Editing a minibinder against homoserine dehydrogenase

The starting design was a 94-residue minibinder that sat along a strand of its target, homoserine dehydrogenase from a Gammaproteobacteria bacterium. Every structure and outcome here reflects a model's prediction of the interface, and none was measured at the bench.

Target sequence: MSDIPIMSIEDVETACYLRMNALDQPGVLAEVSEVFAQHNISLEAVLQKEPAEGADKVHLVLLTKKVTESNINAAIAEVESFDEIEGSVARIRLEHLD

Starting binder: GIRITIFSSSPKSAMRVMIVLFAAYLYEEIKEEEDENGFDITEEELEKNFLELFKEYGIDKKEFLFNLKNYVEKLNDKDATKKFEKIMKRLLNQ

Structure prediction before any mutation:
């Protein structure tokens, strides 16, 4: 297996697993999903764990299809600006996923 | 439990999601960000969701395990391989 080192990292396309802490209230998922749609990032799935009793936040996980680093960074930055999103978005790059 | 919404009815998309769930189970980065009642995947939750998705999407278990094996082999990580073999054994015992 060889690397191709001349491509800029910002041009590399990978699928991404994105986890965020969101207020558990109506409309938050829709707002976040719209950001990704506006950046032309296809979502493959959303995962949610049932919140603990009394919790006001939920971990949302978005799975994207392949996207460039520059495009996903822009979408993440916008999502992180939402009052409804606490802290930063955790990202795992799925580099070996078809 | 984990609620999973897949935006495609494609079994291929579901298998991708299943591989991602396994990847999340492998990598403890999510565990650190789940200190506040966060997203944490146990081996039992992983198995349960795999069995449900096999049924829901009509996924051939052997086809999924072949795809997962290929993914795991690319990681070149002995711990990942060991965990793959454990889950494969549990799923084939169903």
């Amino acid at each position: 297996m060889s690397d191709i080192p001349i491509m800029s990292i910002e041009d590399v396309e990978t699928a991404c697993y994105l986890r965020m802490n969101a207020l558990d209230q109506p409309g938050v998922l829709a707002e976040v999903s719209e950001v990704f749609a506006q950046h032309n990032i296809s979502l493959e799935a959303v995962l949610q764990k049932e919140p603990a009793e009394g919790a006001d936040k939920v971990h949302l996980v978005l799975l994207t299809k392949k996207v460039t680093e520059s495009n996903i960074n822009a979408a993440i930055a916008e999502v992180e600006s939402f009052d409804e999103i606490e802290g930063s978005v955790a990202r795992i790059r799925l580099e070996h996923l078809d | 439990g984990i609620r999973i919404t897949i935006f495609s009815s494609s079994p291929k998309s579901a298998m991708r999601v299943m591989i991602v769930l396994f990847a999340a189970y492998l990598y403890e980065e999510i565990k650190e960000e789940e200190d506040e009642n966060g997203f944490d995947i146990t081996e039992e939750e992983l198995e349960k969701n795999f069995l449900e998705l096999f049924k829901e999407y009509g996924i051939d278990k052997k086809e999924f395990l072949f795809n997962l094996k290929n993914y795991v082999e690319k990681l070149n990580d002995k711990d990942a391989t060991k965990k793959f073999e454990k889950i494969m054994k549990r799923l084939l015992n169903q």

Residues of the enzyme are marked "target" below, and all others belong to the binder. The binder's first strand and the residue just before it formed a ladder of backbone hydrogen bonds, with G1, R3, T5 and F7 paired to target E50, Q48, V46 and E44, respectively. Helix 1 lay across the neighboring strands, where V17, V20, L21 and A24 covered a largely nonpolar patch made of target Y17, A45, L47 and L63. In the loop after that helix, F39 rested among target residues including R19, H59 and V61, while the backbone of D40 bonded to target K49. The starting design served as the first lead.

Trial 1. R16K was neither favored nor disfavored by the calculation. In helix 1, R16 had formed a salt bridge with target E44, leaned on target L97 and hydrogen-bonded to the backbone of target D98. The lysine only grazed target E44, while a salt bridge appeared between R3 and target E50. The arginine's contacts seemed dispensable or easily offset, and the lead was unchanged.

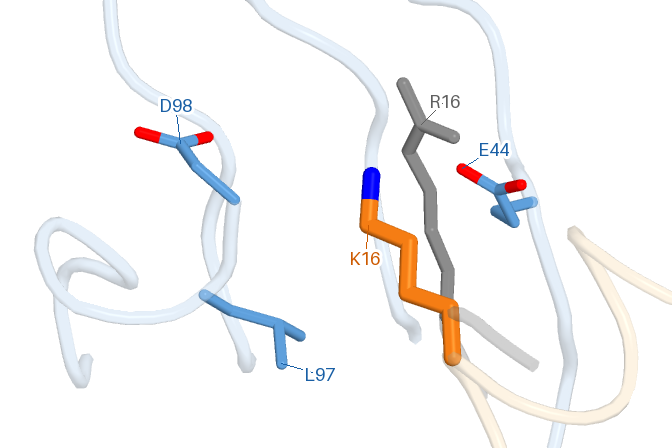
R16K beside target E44, L97 and D98, with the old side chain in gray, the new one in orange and target residues in blue. The close-ups each come from a single predicted structure, whose polar contacts are dashed; the discussion ignores those that don't recur across predictions.

Trial 2. I2K was strongly disfavored. On strand 1, I2 had only brushed target L47, Q48 and K49. The lysine lay against target K49, bringing two positive charges together, and F39 lost its contacts with target R19 and K49. Repulsion beside the paired strands was a likely cause, and the edit was dropped.

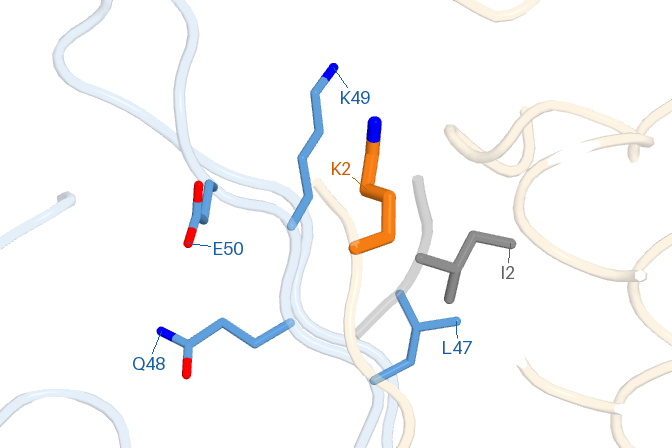
I2K near target L47, Q48, K49 and E50.

Trial 3. The calculation was indifferent to I30D. Neither side chain at this helix 1 position made lasting contact with the target, which probably explained why a new charge was tolerated. Elsewhere, target Y17 gained a hydrogen bond from E28 and lost contact with V20. The edit was not kept.

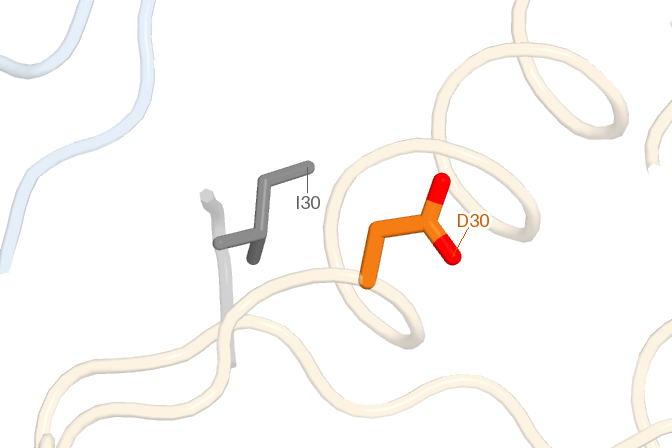
I30D, with the old binder overlaid on the new pose and no target residue near enough to draw.

Trial 4. V20L+A24G was favored by the calculation and became the current lead. Both positions lay in helix 1 and had touched target Y17, with V20 also meeting target L63. The longer L20 reached target L63, L94 and L97, whereas G24 made only glancing contacts. The binder shifted, bringing L21 onto target Y17 and I2 onto target L47 and K49, while S13 and R16 lost their polar bonds to target E44. Leucine may have filled the nonpolar patch better as glycine made room for the helix to settle, but neither edit was tested alone.

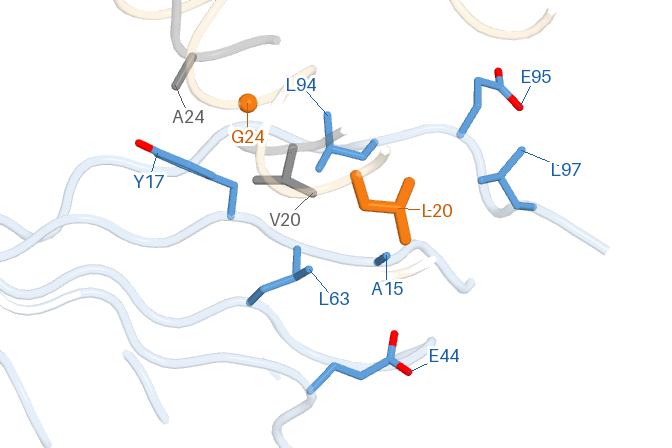
V20L+A24G with surrounding target residues, including Y17, L63, L94 and L97.

Trial 5. F7L+L21E was heavily disfavored, and the model could no longer place the binder with confidence. In the current lead, F7 on strand 1 covered target L43 through V46, and L21 in helix 1 rested on target Y17. The pair shrank one hydrophobic side chain and put a charge in place of another. Burying a glutamate would be costly, but without a reliable structure or separate edits that remained a guess. Both were discarded.

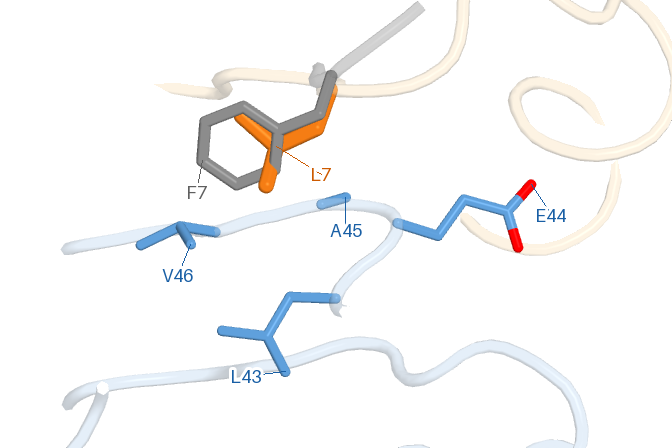
F7L shown with target L43, E44, A45 and V46.

Trial 6. R3S left the calculation's verdict about where it was. Serine kept the backbone pairing with target Q48, as expected for a strand contact that does not use the side chain. Y27 newly touched target L94 and I41 touched target K49, with no clear benefit. The current lead retained R3.

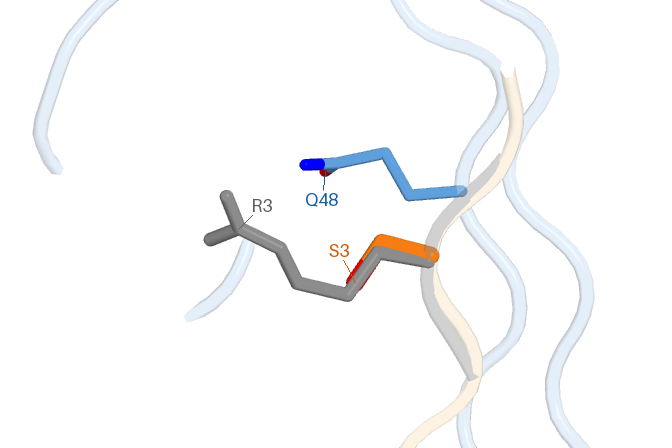
R3S next to target Q48.

Trial 7. The calculation disfavored T5K+F39Y. On strand 1, K5 preserved the backbone bond to target V46. In the loop, F39 had lain against target R19, H59 and V61, but the more polar tyrosine kept only target R19. L21 also came away from target Y17, and new salt bridges from R16 to target E44 and from D40 to target K49 did not rescue the design. Looser packing may have been responsible, though neither edit could be singled out, and neither was kept.

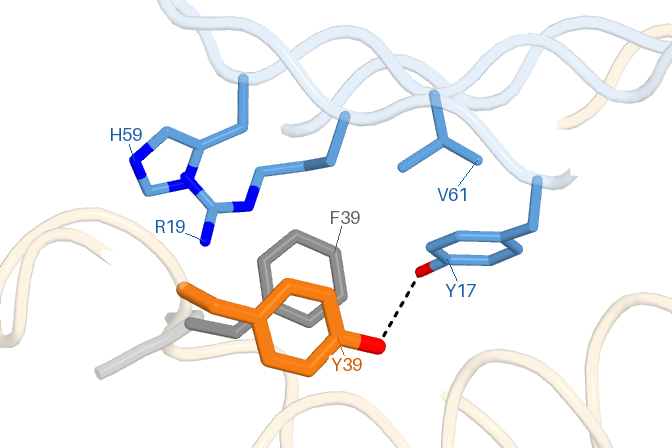
F39Y with target Y17, R19, H59 and V61.

Trial 8. E28D was favored and joined V20L and A24G in the current lead. In helix 1, E28 already made a hydrogen bond to target Y17 and a salt bridge to target R19. Aspartate preserved both and also came against target I92, although F39 lost touch with target V61. The shorter acid plausibly held the same partners with less flexibility and a closer fit.

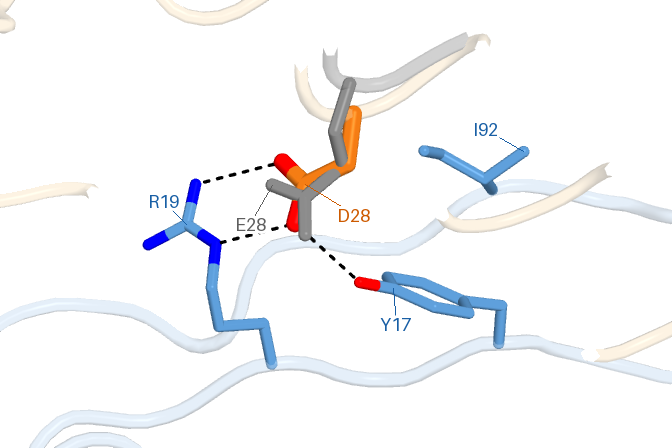
E28D among target Y17, R19 and I92.

Trial 9. L21F+D40G came out disfavored. In helix 1, phenylalanine kept the leucine's contact with target Y17 and extended to target L47, V61 and L63. In the loop, glycine kept the backbone bond to target K49 but gave up the aspartate's packing against target K49 and H59 and its hydrogen bond to the latter. Broader nonpolar coverage thus came with the loss of a polar anchor, and the pair was set aside.

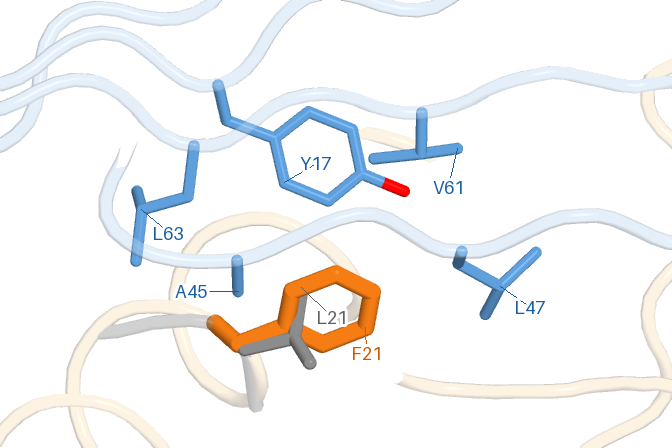
L21F facing target Y17, A45, L47, V61 and L63.

Trial 10. F7N made no appreciable difference to the calculation. Asparagine lost most of the ring's spread over target L43 through V46, but it kept the backbone pairing with target E44 and added a hydrogen bond to the backbone of target L43. This end of strand 1 apparently did not require an aromatic residue. F7 stayed in the current lead.

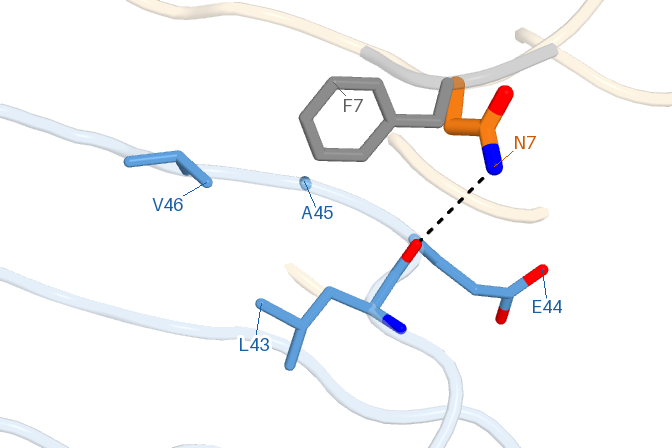
F7N alongside target L43, E44, A45 and V46.

Trial 11. V17K was a neutral edit. In helix 1, V17 had rested on target E44, and lysine added a salt bridge to that contact. The cost of stripping water from both charges may have canceled the attraction. It was not carried forward.

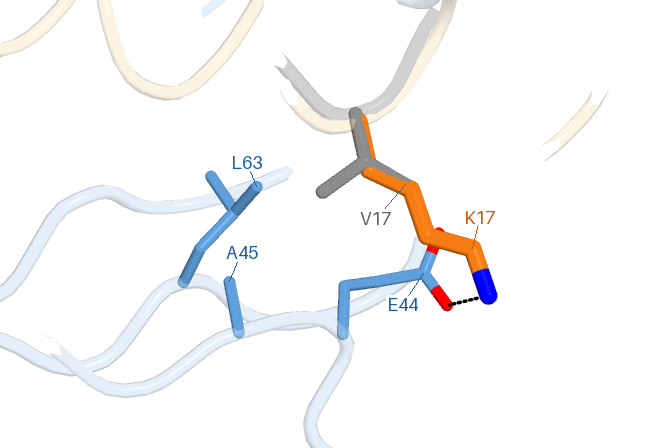
V17K near target E44, A45 and L63.

Trial 12. With V17K+L21F, the calculation again showed no preference. K17 repeated its salt bridge to target E44, while F21 traded the leucine's contact with target Y17 for target A45, L47, V61 and L63. Since V17K alone had been neutral, the larger ring appeared to be accommodated without reward. The current lead stood.

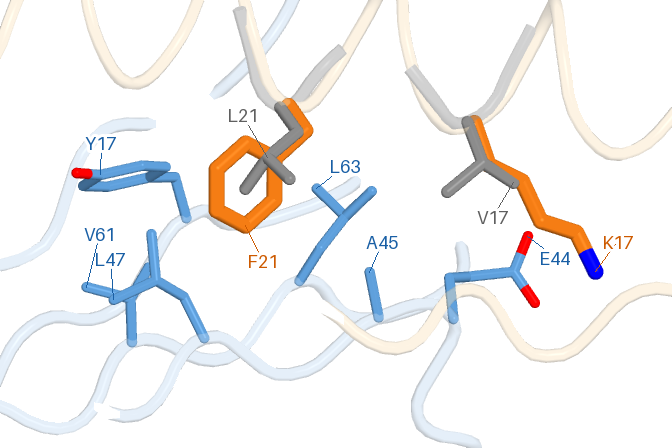
V17K+L21F with target Y17, E44, A45, L47, V61 and L63.

Trial 13. F7L+V17T ran about level with the current lead and was not adopted. L7 kept the backbone pairing and still touched target L43 and E44, though no longer target A45 or V46. T17 added a hydrogen bond to target E44. The tolerance of leucine here pointed toward L21E as the problem in trial 5, although the accompanying edits differed.

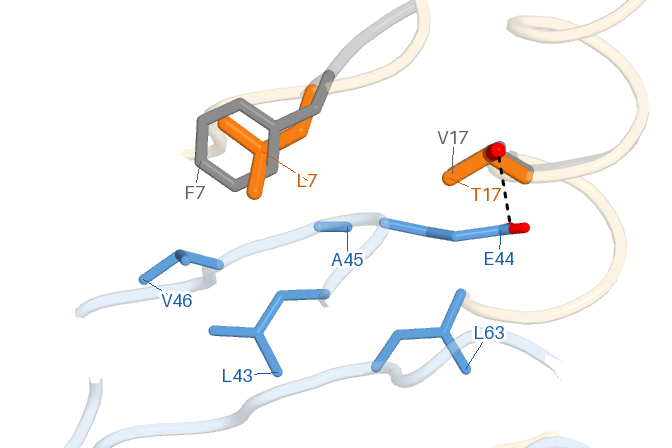
F7L+V17T with target L43, E44, A45, V46 and L63.

Trial 14. D40G by itself was strongly disfavored by the calculation. The backbone bond to target K49 survived, but the side-chain contacts with target K49 and H59 vanished, and D28 lost contact with target I92. F39 moved against target K49 and H59 without making up the difference. The aspartate probably anchored a loop that glycine left more mobile, which also made D40G the likely liability in trial 9. D40 was retained.

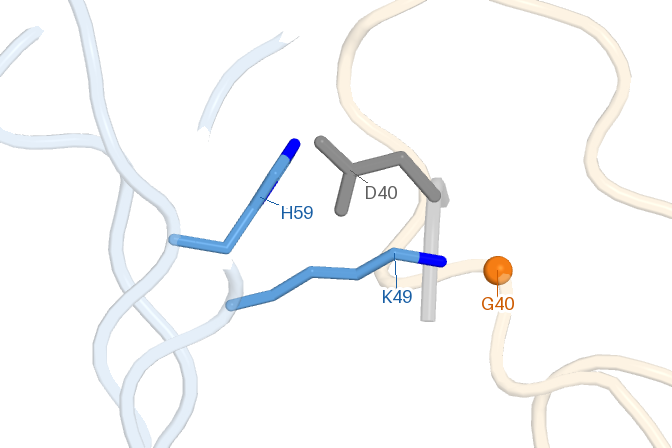
D40G beside target K49 and H59.

Trial 15. The calculation came down sharply against A23P. Alanine had scarcely reached target L94, and proline made firmer contact with it. However, proline lacks the backbone NH needed within a helix and may have strained helix 1. In the following loop, D40 lost its packing on target K49 and its hydrogen bond to target H59, and I41 left target L47. The edit was rejected.

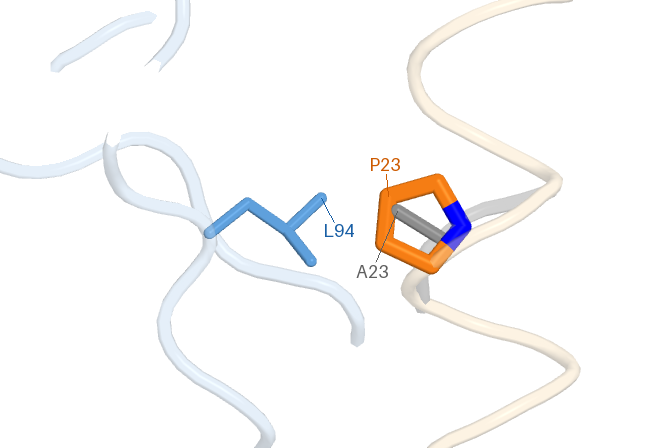
A23P next to target L94.

Trial 16. G1S was neither favored nor disfavored. Serine kept the backbone pairing with target E50 and added another hydrogen bond to that residue. Such a bond at the chain's tip probably competed with water and contributed little, and G1 remained.

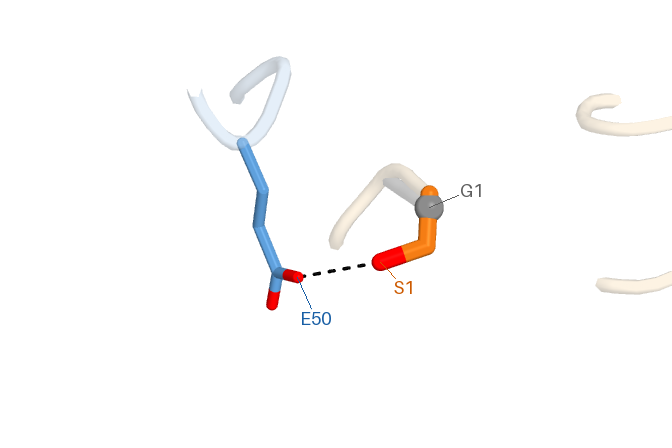
G1S beside target E50.

The best design overall was the lead from trial 8, carrying V20L+A24G+E28D. The calculation strongly favored it over the start, and its interface was predicted with confidence.

Final binder: GIRITIFSSSPKSAMRVMILLFAGYLYDEIKEEEDENGFDITEEELEKNFLELFKEYGIDKKEFLFNLKNYVEKLNDKDATKKFEKIMKRLLNQ

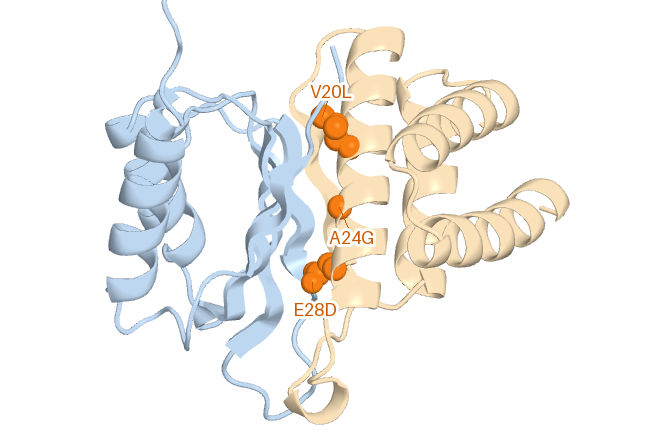
The final complex, with the target in pale blue, the binder in pale orange and the side chains that differ from the start as orange spheres.

Against this target, the predictions favored a backbone ladder along target E44, V46, Q48 and E50, with latitude in the side chains at binder positions 1, 3 and 7. Nonpolar I2 and I4 covered target L47. In helix 1, the preferred arrangement had L20 against target L63, L94 and L97, together with glycine at 24 and a hydrophobic residue at 21. Two short acids supplied polar anchors: D28 at target Y17 and R19, and D40 at target K49 and H59.

The predictions argued against a positive charge at binder position 2, proline at 23 and glycine at 40. Glutamate at 21 and the T5K+F39Y pair also looked best avoided, though those edits were never isolated. Extra polar bonds to target E44 or E50 brought no clear predicted gain.